The target is a bacterial dihydrodipicolinate synthase family protein.

Target sequence: MSEANQRRAGGRDPLFRGVGVALLTLFGSQGQVDAAATAEHAERLLAEGVRAILGVGTTGEAITLSEQERVDVLTALRNVVPAEVPLIAGTGAASAYQAERLTAAARDAGADAVLALSPPRSMDLQGYYERVAKAADGIPVLAYHFPAASSPGIDVDTLVGLPVHGVKDSSGEPARLLAILPRFDGDVFVGSAALLSYAGPLGCDGALLALANLEPRTCAAAFTGDAGAQLALADSHFAATRDFPRTLKRLLADRHGTSPASRL

Starting nanobody, numbered sequentially along the chain: QVQLVESGGGLVQPGGSLRLSCAASGFTFSDYYMSWVRQAPGEGFEWVSSISKDGDANDGDSAKGRFTTSRDDAKNTLYLQMSNLQPEDTGVYYCATIVVHDFEAALSSWGQGTQVTVSS

The two are predicted to dock like this:
């Protein structure tokens, strides 16, 4: 067992363990942010055992939200998310300038940690994450690797040197997890629902999943290595990725009567 | 290789109109949701609108009632018709693809932008 695997097996205290939700932002019929409905949705998921709430991330349609709307959502979430469950805020932006402002605002709104998507084609990821970390002023920063949305993302050599507490990896690449886990000392969270039964037993600390908005218990079971649970997610996985976020919101509306409105 | 080229910007007086175009190549345009985003001087990026592959548009507060987003899949072109322009609409306007991967949607490929300046 490598030194990195031994550290992960014992003594580490990650931000959380298990399945967290990349929370949907709910909108009213006129397209306005409905922070109260968003918080009520988070409460339902907390009651179903989600281990972390990621608010105003990519699943939350963050690019469509003003800075004030992001604060409004986080403030409403802070009021319902208990102290033992981390409230994580998405604060990445295409510029370090904006990412700093979003990070400071999220900290001031009561976020326990921030998740910062790497900017596209950045020549200075070190500088970007240093500025985010400074603005975070002591709360954990998670790097966010999502090369399909923000190419090329964060290569592993760069990641291991970043001033971050952990990483969310949304690459969908199982071999990349093998490269990260022996070398990276921070928390490792998978963003791909298709990799849960692989990533959990491999030693990832947790997951931050859009599919947990709909199937939080099945996602949690899959993350323990339950292949049956992983297979049971197949229909929801493929249905919910069609016309995201519209289809995921329609499925949630059918189940709970929530608004299906989206800005994307 | 994905390419997005915005055009149609320029200098207009308050109350004026412009039509922006975004020519797309290097991908199957009709399969993608598209977005207009703008950046005012000294500000961050602001979402203007998104449009589904079926042509259903969602507009931000700055666009409602004044701007119309449309697409022509036969021409691989995204449009933004802007009317009643005000100085606050000054900025660089970008088109972008919306990519969905593992339940995550984000703006992915961006054009170079086209400048819109509204001043008397």
């Amino acid at each position: 067992m490598s030194e990195a695997n031994q550290r992960r097996a014992g003594g580490r205290d990650p931000l959380f363990r298990g399945v967290g939700v990349a929370l949907l932002t709910l909108f009213g019929s006129q397209g306005q942010v409905d922070a109260a409905a968003t918080a009520e949705h988070a409460e339902r998921l907390l009651a179903e055992g989600v281990r972390a709430i990621l608010g105003v991330g990519t699943t939350g349609e963050a690019i469509t939200l003003s800075e004030q709307e992001r604060v409004d959502v986080l403030t409403a979430l802070r009021n319902v998310v208990p102290a033992e469950v981390p409230l994580i805020a998405g604060t990445g932006a295409a510029s370090a300038y904006q990412a700093e402002r979003l990070t400071a605002a999220a900290r001031d709104a009561g976020a326990d940690a921030v998740l910062a998507l790497s900017p596209p084609r950045s020549m200075d990821l070190q500088g970007y994450y240093e500025r985010v970390a400074k603005a975070a002023d002591g709360i954990p920063v998670l790097a966010y690797h999502f090369p399909a949305a923000s190419s090329p993302g964060i290569d592993v050599d760069t990641l291991v040197g970043l001033p971050v507490h952990g990483v969310k990896d949304s690459s969908g690449e199982p071999a990349r997890l093998l490269a990260i886990l022996p070398r990276f000392d921070g928390d490792v969270f998978v963003g791909s629902a298709a990799l849960l039964s692989y990533a959990g037993p491999l030693g990832c600390d947790g997951a931050l999943l859009a599919l947990a908005n709909l199937e939080p218990r099945t996602c949690a079971a899959a993350f323990t290595g339950d292949a049956g649970a992983q297979l049971a997610l197949a229909d929801s996985h493929f249905a919910a990725t069609r016309d995201f976020p519209r289809t995921l919101k329609r499925l949630l509306a059918d189940r709970h009567g929530t608004s299906p409105a989206s800005r994307l | 290789q994905v390419q997005l080229v915005e055009s149609g910007g320029g200098l207009v007086q308050p109350g004026g109109s412009l039509r922006l175009s975004c020519a797309a190549s290097g991908f199957t345009f009709s399969d993608y949701y598209m977005s207009w985003v703008r950046q005012a001087p000294g500000e961050g990026f602001e979402w203007v609108s998104s449009i589904s592959k079926d042509g259903d548009a969602n507009d931000g507060d700055s666009a409602k009632g004044r701007f119309t987003t449309s697409r022509d899949d036969a021409k691989n072109t995204l449009y933004l018709q802007m009317s009643n322009l005000q100085p606050e609409d000054t900025g660089v306007y970008y088109c972008a693809t919306i990519v969905v991967h593992d339940f995550e949607a984000a703006l992915s490929s961006w054009g170079q932008g086209t400048q819109v300046t509204v001043s008397s």

All structures and binding effects described here are computed, not measured.

## Round 1: K53E and A105P

K53E in CDR2 and A105P in CDR3 together greatly reduce predicted binding, so the starting design remains the incumbent, the design that each variant must beat. The binder's K53 has no consistent contact with the target, while its A105 rests against target F244. The variant cannot be placed reliably on the target, leaving no new contacts to inspect. Proline restricts the backbone and may distort CDR3, but the charge reversal at 53 could also contribute.

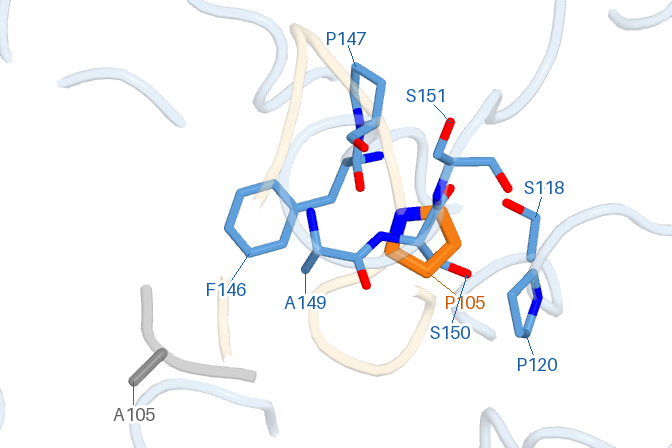
A105P, with the variant overlaid on the earlier design's pose near target F146, P147 and A149; the old side chain is gray, the new one orange and the target's residues blue. The close-ups each come from a single predicted structure, whose polar contacts are dashed; the discussion ignores those that don't recur across predictions.

## Round 2: S50L and F103Y

The pair S50L and F103Y is expected to hurt badly and is discarded. In the incumbent, CDR2's S50 lies against target L264. CDR3's F103 sits in a largely nonpolar pocket formed by target A210, L211, H237, A240, T241 and F244. No dependable pose emerges for the variant. The pocket may have no room or partner for a tyrosine hydroxyl, or leucine may crowd position 50.

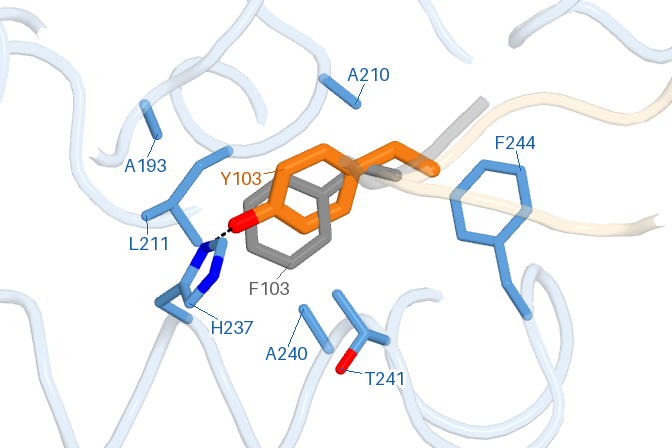
F103Y among target A210, L211, H237, A240, T241 and F244.

## Round 3: V100P

With V100P alone, the modelled interaction gets much weaker, and the incumbent stays. V100 in CDR3 makes nonpolar contact with target F244, and the proline variant has no well-defined binding position. Proline is also nonpolar, so the likelier problem is its backbone, which lacks an amide hydrogen and may not allow the loop's required shape.

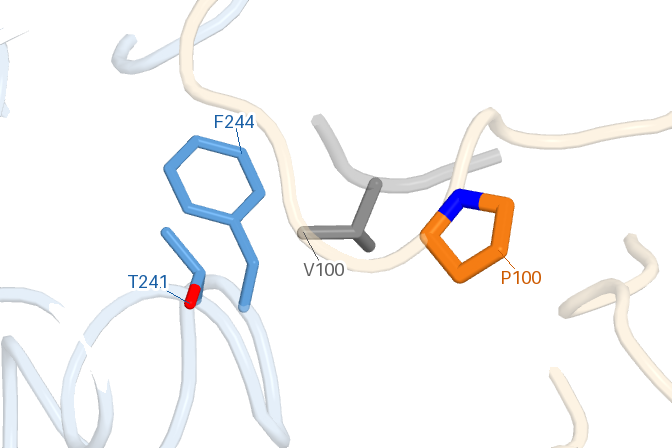
V100P beside target T241 and F244.

## Round 4: S52N and D56E

S52N and D56E, both in CDR2, come out ahead in the prediction and form the new incumbent. Position 52 only grazes target R246 before and after, and E56 keeps the salt bridge that D56 makes with that arginine. The differences appear in CDR3, where I98 gains contact with target I63, V99 gains contact with target A149, and S108 loses a hydrogen bond to the backbone of target A148. This suggests a small adjustment in how the nanobody sits.

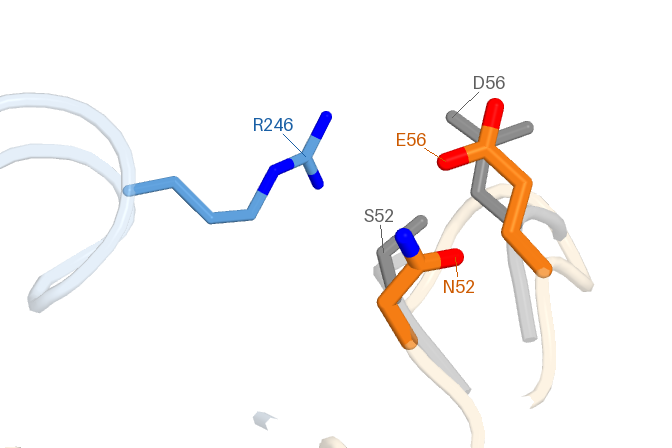
D56E and S52N near target R246.

## Round 5: N58E and A105I

Predicted binding falls sharply with N58E and A105I, and neither is kept. N58 in CDR2 lies against target R263 and hydrogen-bonds to its backbone, while A105 in this incumbent only brushes target T58, F146, F244 and L264. The variant's pose is too uncertain to interpret. A glutamate could be poorly suited to a site beside the target's backbone, but the two mutations cannot be separated here.

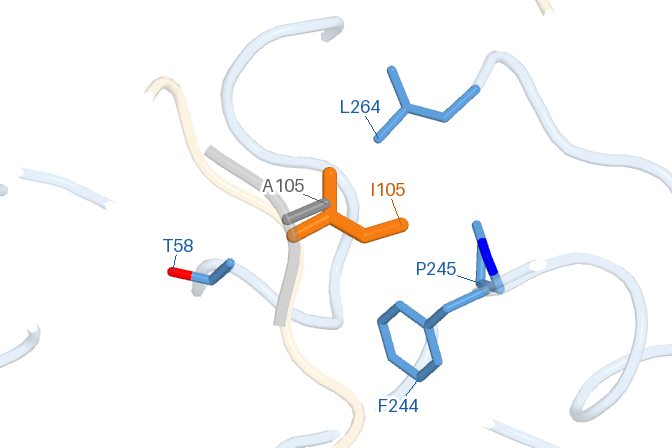
A105I near target T58, F244, P245 and L264.

## Round 6: N52S

N52S, a return to the original serine, comes out behind in the prediction, so N52 stays. Either side chain makes only marginal contact with target R246. Elsewhere, the binder's S50 and S108 recover earlier contacts, but G42, W47 and N58 lose interactions with target Y97, I63 and R263, respectively. This single mutation supports a role for asparagine in the round 4 gain, perhaps through loop positioning, since its direct contacts explain little.

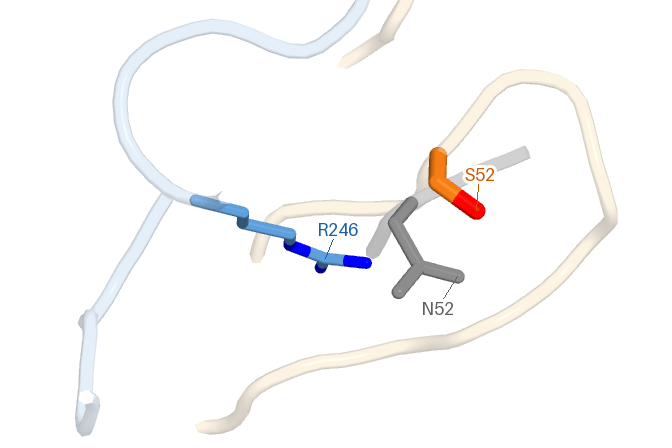
N52S next to target R246.

## Round 7: F103L

F103L is expected to help and is carried forward. Leucine keeps the phenylalanine's contacts with target A210, L211, A240, T241 and F244, along with its backbone hydrogen bond to target T59. Only the contact with target H237 drops out in this model. The pocket evidently does not require an aromatic ring, and a smaller, more flexible hydrophobic side chain may fit it with less strain.

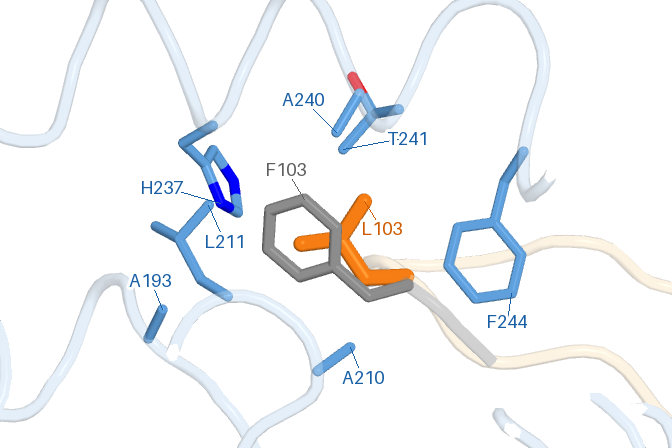
F103L among target A210, L211, H237, A240, T241 and F244.

## Round 8: N58G

Predicted binding is improved by N58G, which joins the incumbent. The asparagine's hydrogen bonds to the backbone of target S262 and R263 disappear, and glycine hardly reaches R263. The binder's Y33 also loses its hydrogen bond to target D243, and its D54 comes close to that same acidic residue. These contacts do not explain the gain. Removing the side chain may relieve crowding or free the backbone, which would also fit the poor result with glutamate in round 5.

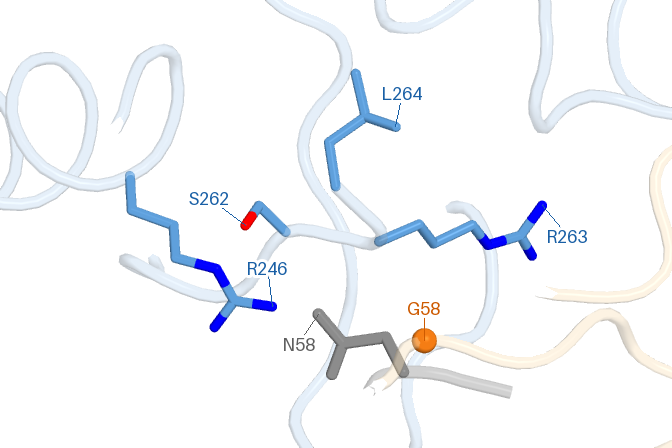
N58G near target S262, R263 and L264.

## Round 9: D54S, A105Y, L107W and S108K

The combination of D54S, A105Y, L107W and S108K weakens the modelled interaction and is dropped. Locally, much looks attractive. S54 replaces the repulsion from target D243 with a hydrogen bond. Y105 keeps alanine's contact with target F244, adds I63 and L264, and hydrogen-bonds to the backbone of target T58 and E61. W107 meets target I63 as leucine does.

However, K108 gives up serine's hydrogen bond to the backbone of target A149. The binder's L103 loses contact with target L211, and its A106 shifts from target F146 to A149. The bulkier residues may displace CDR3 enough to outweigh the added contacts.

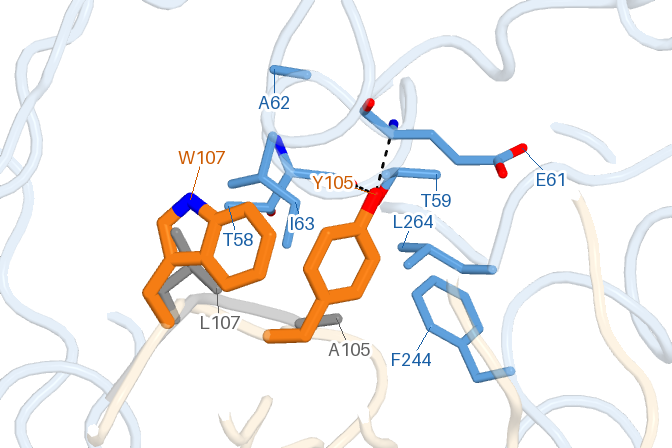
A105Y and L107W near target T58, E61, I63, F244 and L264.

## Round 10: Y33K and A105I

With Y33K in CDR1 and A105I in CDR3, the modelled interaction gets stronger, giving a new incumbent. K33 keeps tyrosine's hydrogen bond to the backbone of target F244, adds a salt bridge with target D243 and lies against target L264. I105 extends alanine's nonpolar contact from F244 to L264. The binder's D54 is no longer close to D243, although its I98 loses contact with target I63.

Both mutations suit their surroundings, so the credit cannot be divided. Since isoleucine is tolerated here, N58E becomes the likelier cause of the round 5 loss.

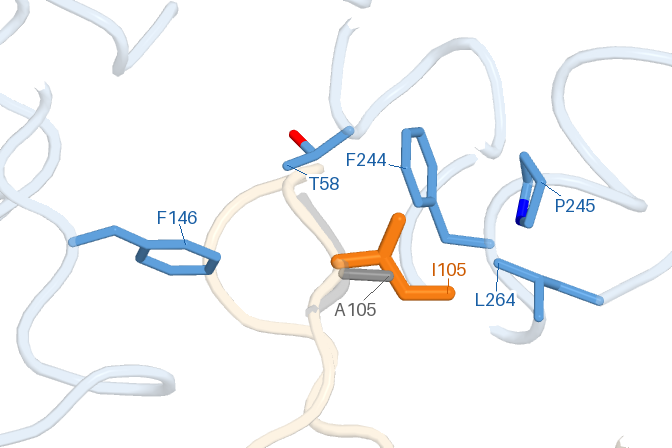
A105I beside target F146, F244, P245 and L264.

## Round 11: E56D, A57T, V100I and S108G

E56D, A57T, V100I and S108G together improve predicted binding, and all are retained. D56 preserves the salt bridge with target R246, position 57 still has no regular partner, and I100 contacts target F244 as valine does. G108 gives up serine's hydrogen bond to the backbone of target A149. The gains are indirect: the binder's K33 now hydrogen-bonds to the backbone of target L264, and its N52 to R246. CDR1 and CDR2 may be better seated, though no single mutation can be credited.

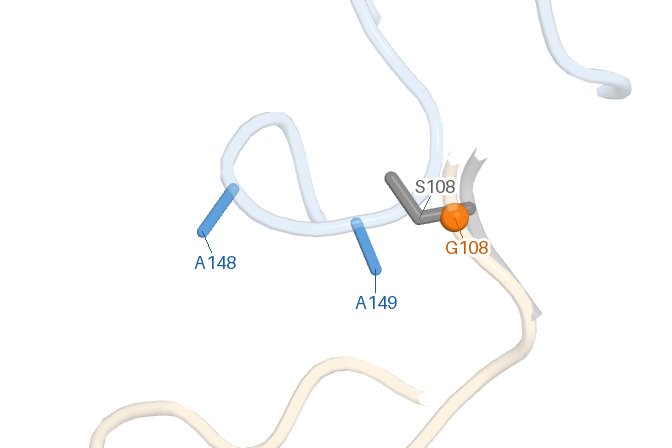
S108G near target A148 and A149.

## Round 12: K33F

K33F is expected to hurt, and the incumbent keeps its lysine. Phenylalanine can make neither the salt bridge with target D243 nor the hydrogen bonds to the backbone of target F244 and L264, and it only skims this surface. The binder's N52 and D54 also lose their hydrogen bond and salt bridge, respectively, with target R246. Position 33 appears to need a hydrogen-bond donor, which both tyrosine and lysine supply, and it may help hold CDR2 in place.

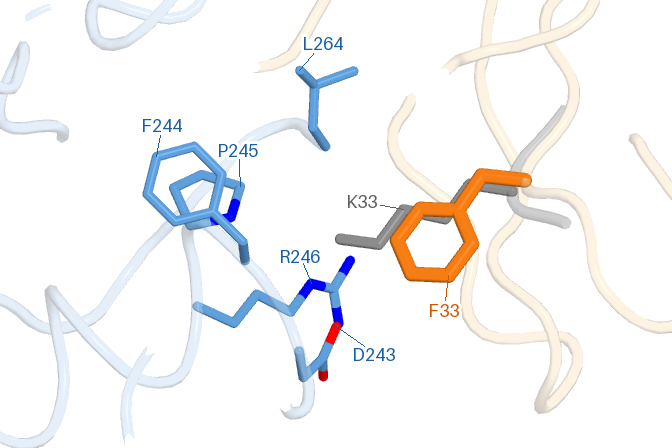
K33F near target D243, F244, R246 and L264.

## Round 13: I105V and L107Y

Predicted binding is reduced by I105V and L107Y, so both are set aside. V105 touches target F244 and L264 just as isoleucine does. Y107 keeps leucine's contact with target I63 and adds a hydrogen bond to its backbone. The contacts alone do not account for the loss. Valine may fill its space less completely, or an aromatic residue may fit poorly at 107, a possibility consistent with round 9.

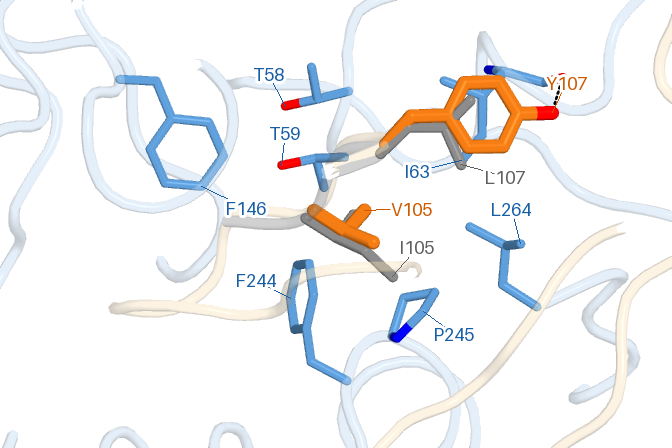
I105V and L107Y near target I63, F146, F244 and L264.

## Round 14: I98M, H101F, D102S and E104F

The CDR3 mutations I98M, H101F, D102S and E104F come out far behind in the prediction and are not adopted. In the incumbent, I98 is peripheral, H101 lies against target F146 and A148, and D102 hydrogen-bonds to target S192. E104 forms a salt bridge with target K168 and hydrogen bonds with target Y144 and S170. The variant yields no trustworthy pose. Phenylalanine cannot satisfy the polar partners of E104, making that mutation a plausible cause, though it is not isolated.

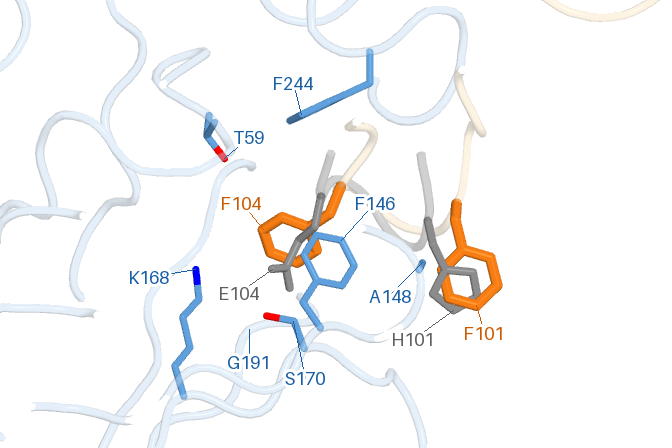
E104F and H101F near target F146, A148, K168 and S170.

## Round 15: D102A and L103D

D102A and L103D make the modelled interaction much weaker, leaving the incumbent in place. A102 loses the hydrogen bond to target S192. D103 hydrogen-bonds to target H237 and the backbone of target A193, but gives up leucine's nonpolar contacts with target L211, A240, T241 and F244. The binder's N52 also loses its hydrogen bond to target R246. Putting a charge in a hydrophobic pocket probably costs more than the new hydrogen bonds repay, and the loss at 102 may add to the damage.

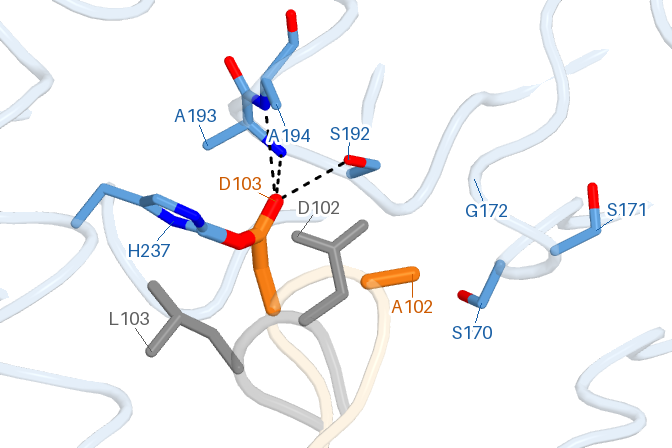
L103D and D102A near target S170, S192, A193 and H237.

## Round 16: S50F, N52Q, D54Y and E104F

For S50F, N52Q, D54Y and E104F, predicted binding drops steeply, and the incumbent stands. The mutations replace binder residues that all make polar interactions: S50 with the backbone of target R263, N52 and D54 with target R246, and E104 with the target site around K168. The variant has no clear placement. E104F recurs from round 14, which adds to the suspicion against it, but the CDR2 changes could be disruptive by themselves.

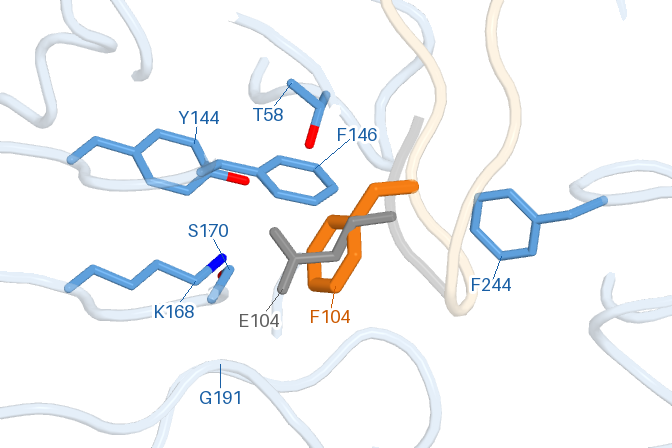
E104F among target Y144, F146, K168 and S170.

## Round 17: H101L and E104K

H101L with E104K is expected to hurt severely and is not carried forward. L101 keeps contact with target A148 but loses target F146. K104 still lies against F146 and finds a hydrogen bond to the backbone of target G191, but the salt bridge with target K168 and the hydrogen bonds to target Y144 and S170 are gone. The binder's N52 and A106 also lose contact with target R246 and F146, respectively. Lysine puts a positive charge where K168 appears to need a negative one, a likely contributor alongside the change at 101.

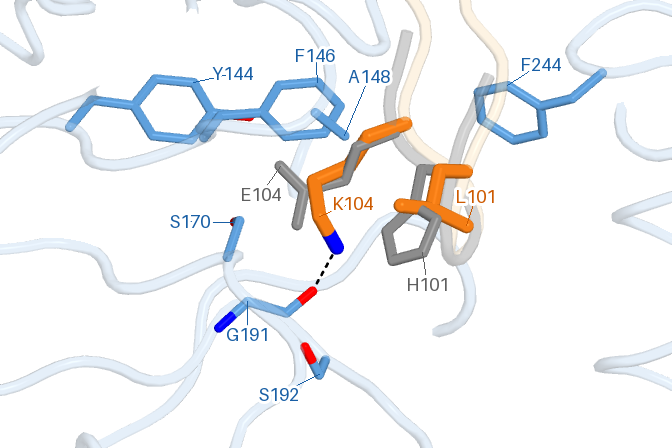
E104K and H101L near target Y144, F146, A148, S170 and G191.

## What the target wants

The overall best design is the incumbent from round 11, which comes out far ahead of the starting nanobody in predicted binding. It carries Y33K, S52N, A57T, N58G, V100I, F103L, A105I and S108G.

Final sequence: QVQLVESGGGLVQPGGSLRLSCAASGFTFSDYKMSWVRQAPGEGFEWVSSINKDGDTGDGDSAKGRFTTSRDDAKNTLYLQMSNLQPEDTGVYYCATIVIHDLEIALGSWGQGTQVTVSS

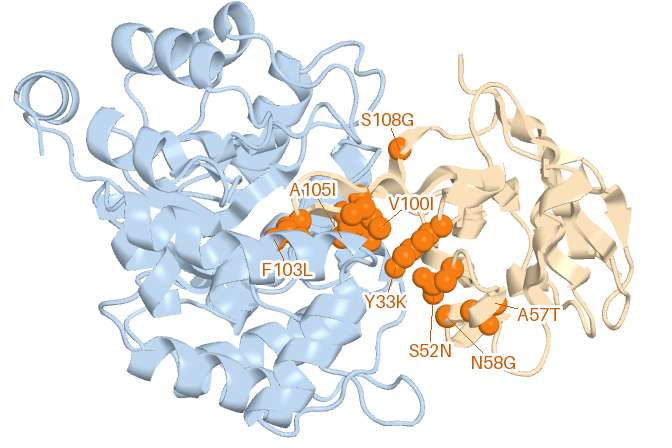
The whole final complex, with the target in pale blue, the binder in pale orange and the side chains that differ from the start as orange spheres.

The predictions favor a CDR3 that places a hydrophobic residue and an acidic one side by side. Leucine at 103 suits the pocket around target L211, A240, T241 and F244 better than phenylalanine does. Glutamate at 104 pairs with target K168, Y144 and S170. Every variant that replaces it fares much worse in the models, although each also carries other mutations. Around this core, the preferred design has H101 against target F146, D102 bonded to target S192, and aliphatic residues at 100, 105 and 107 covering target F244, L264 and I63.

Outside CDR3, the predictions favor lysine at 33, facing target D243 and the nearby backbone. They also favor asparagine at 52 and acidic residues at 54 and 56 around target R246, with either aspartate or glutamate able to bridge from 56. Glycine is preferred at 58. The binder's framework residues F45 and W47 add contacts with target A94, I63, T64 and R263, but their importance is untested.

The predictions argue most directly against proline at 100, phenylalanine at 33 and serine at 52. Evidence from combined mutations also discourages a charge or hydroxyl at 103, loss of the acid at 102 or 104, proline at 105, glutamate at 58, and bulky residues at 50 or 107. Added contacts alone do not ensure better predicted binding, which seems to depend more on keeping the hydrophobic pocket filled and the target's charges paired.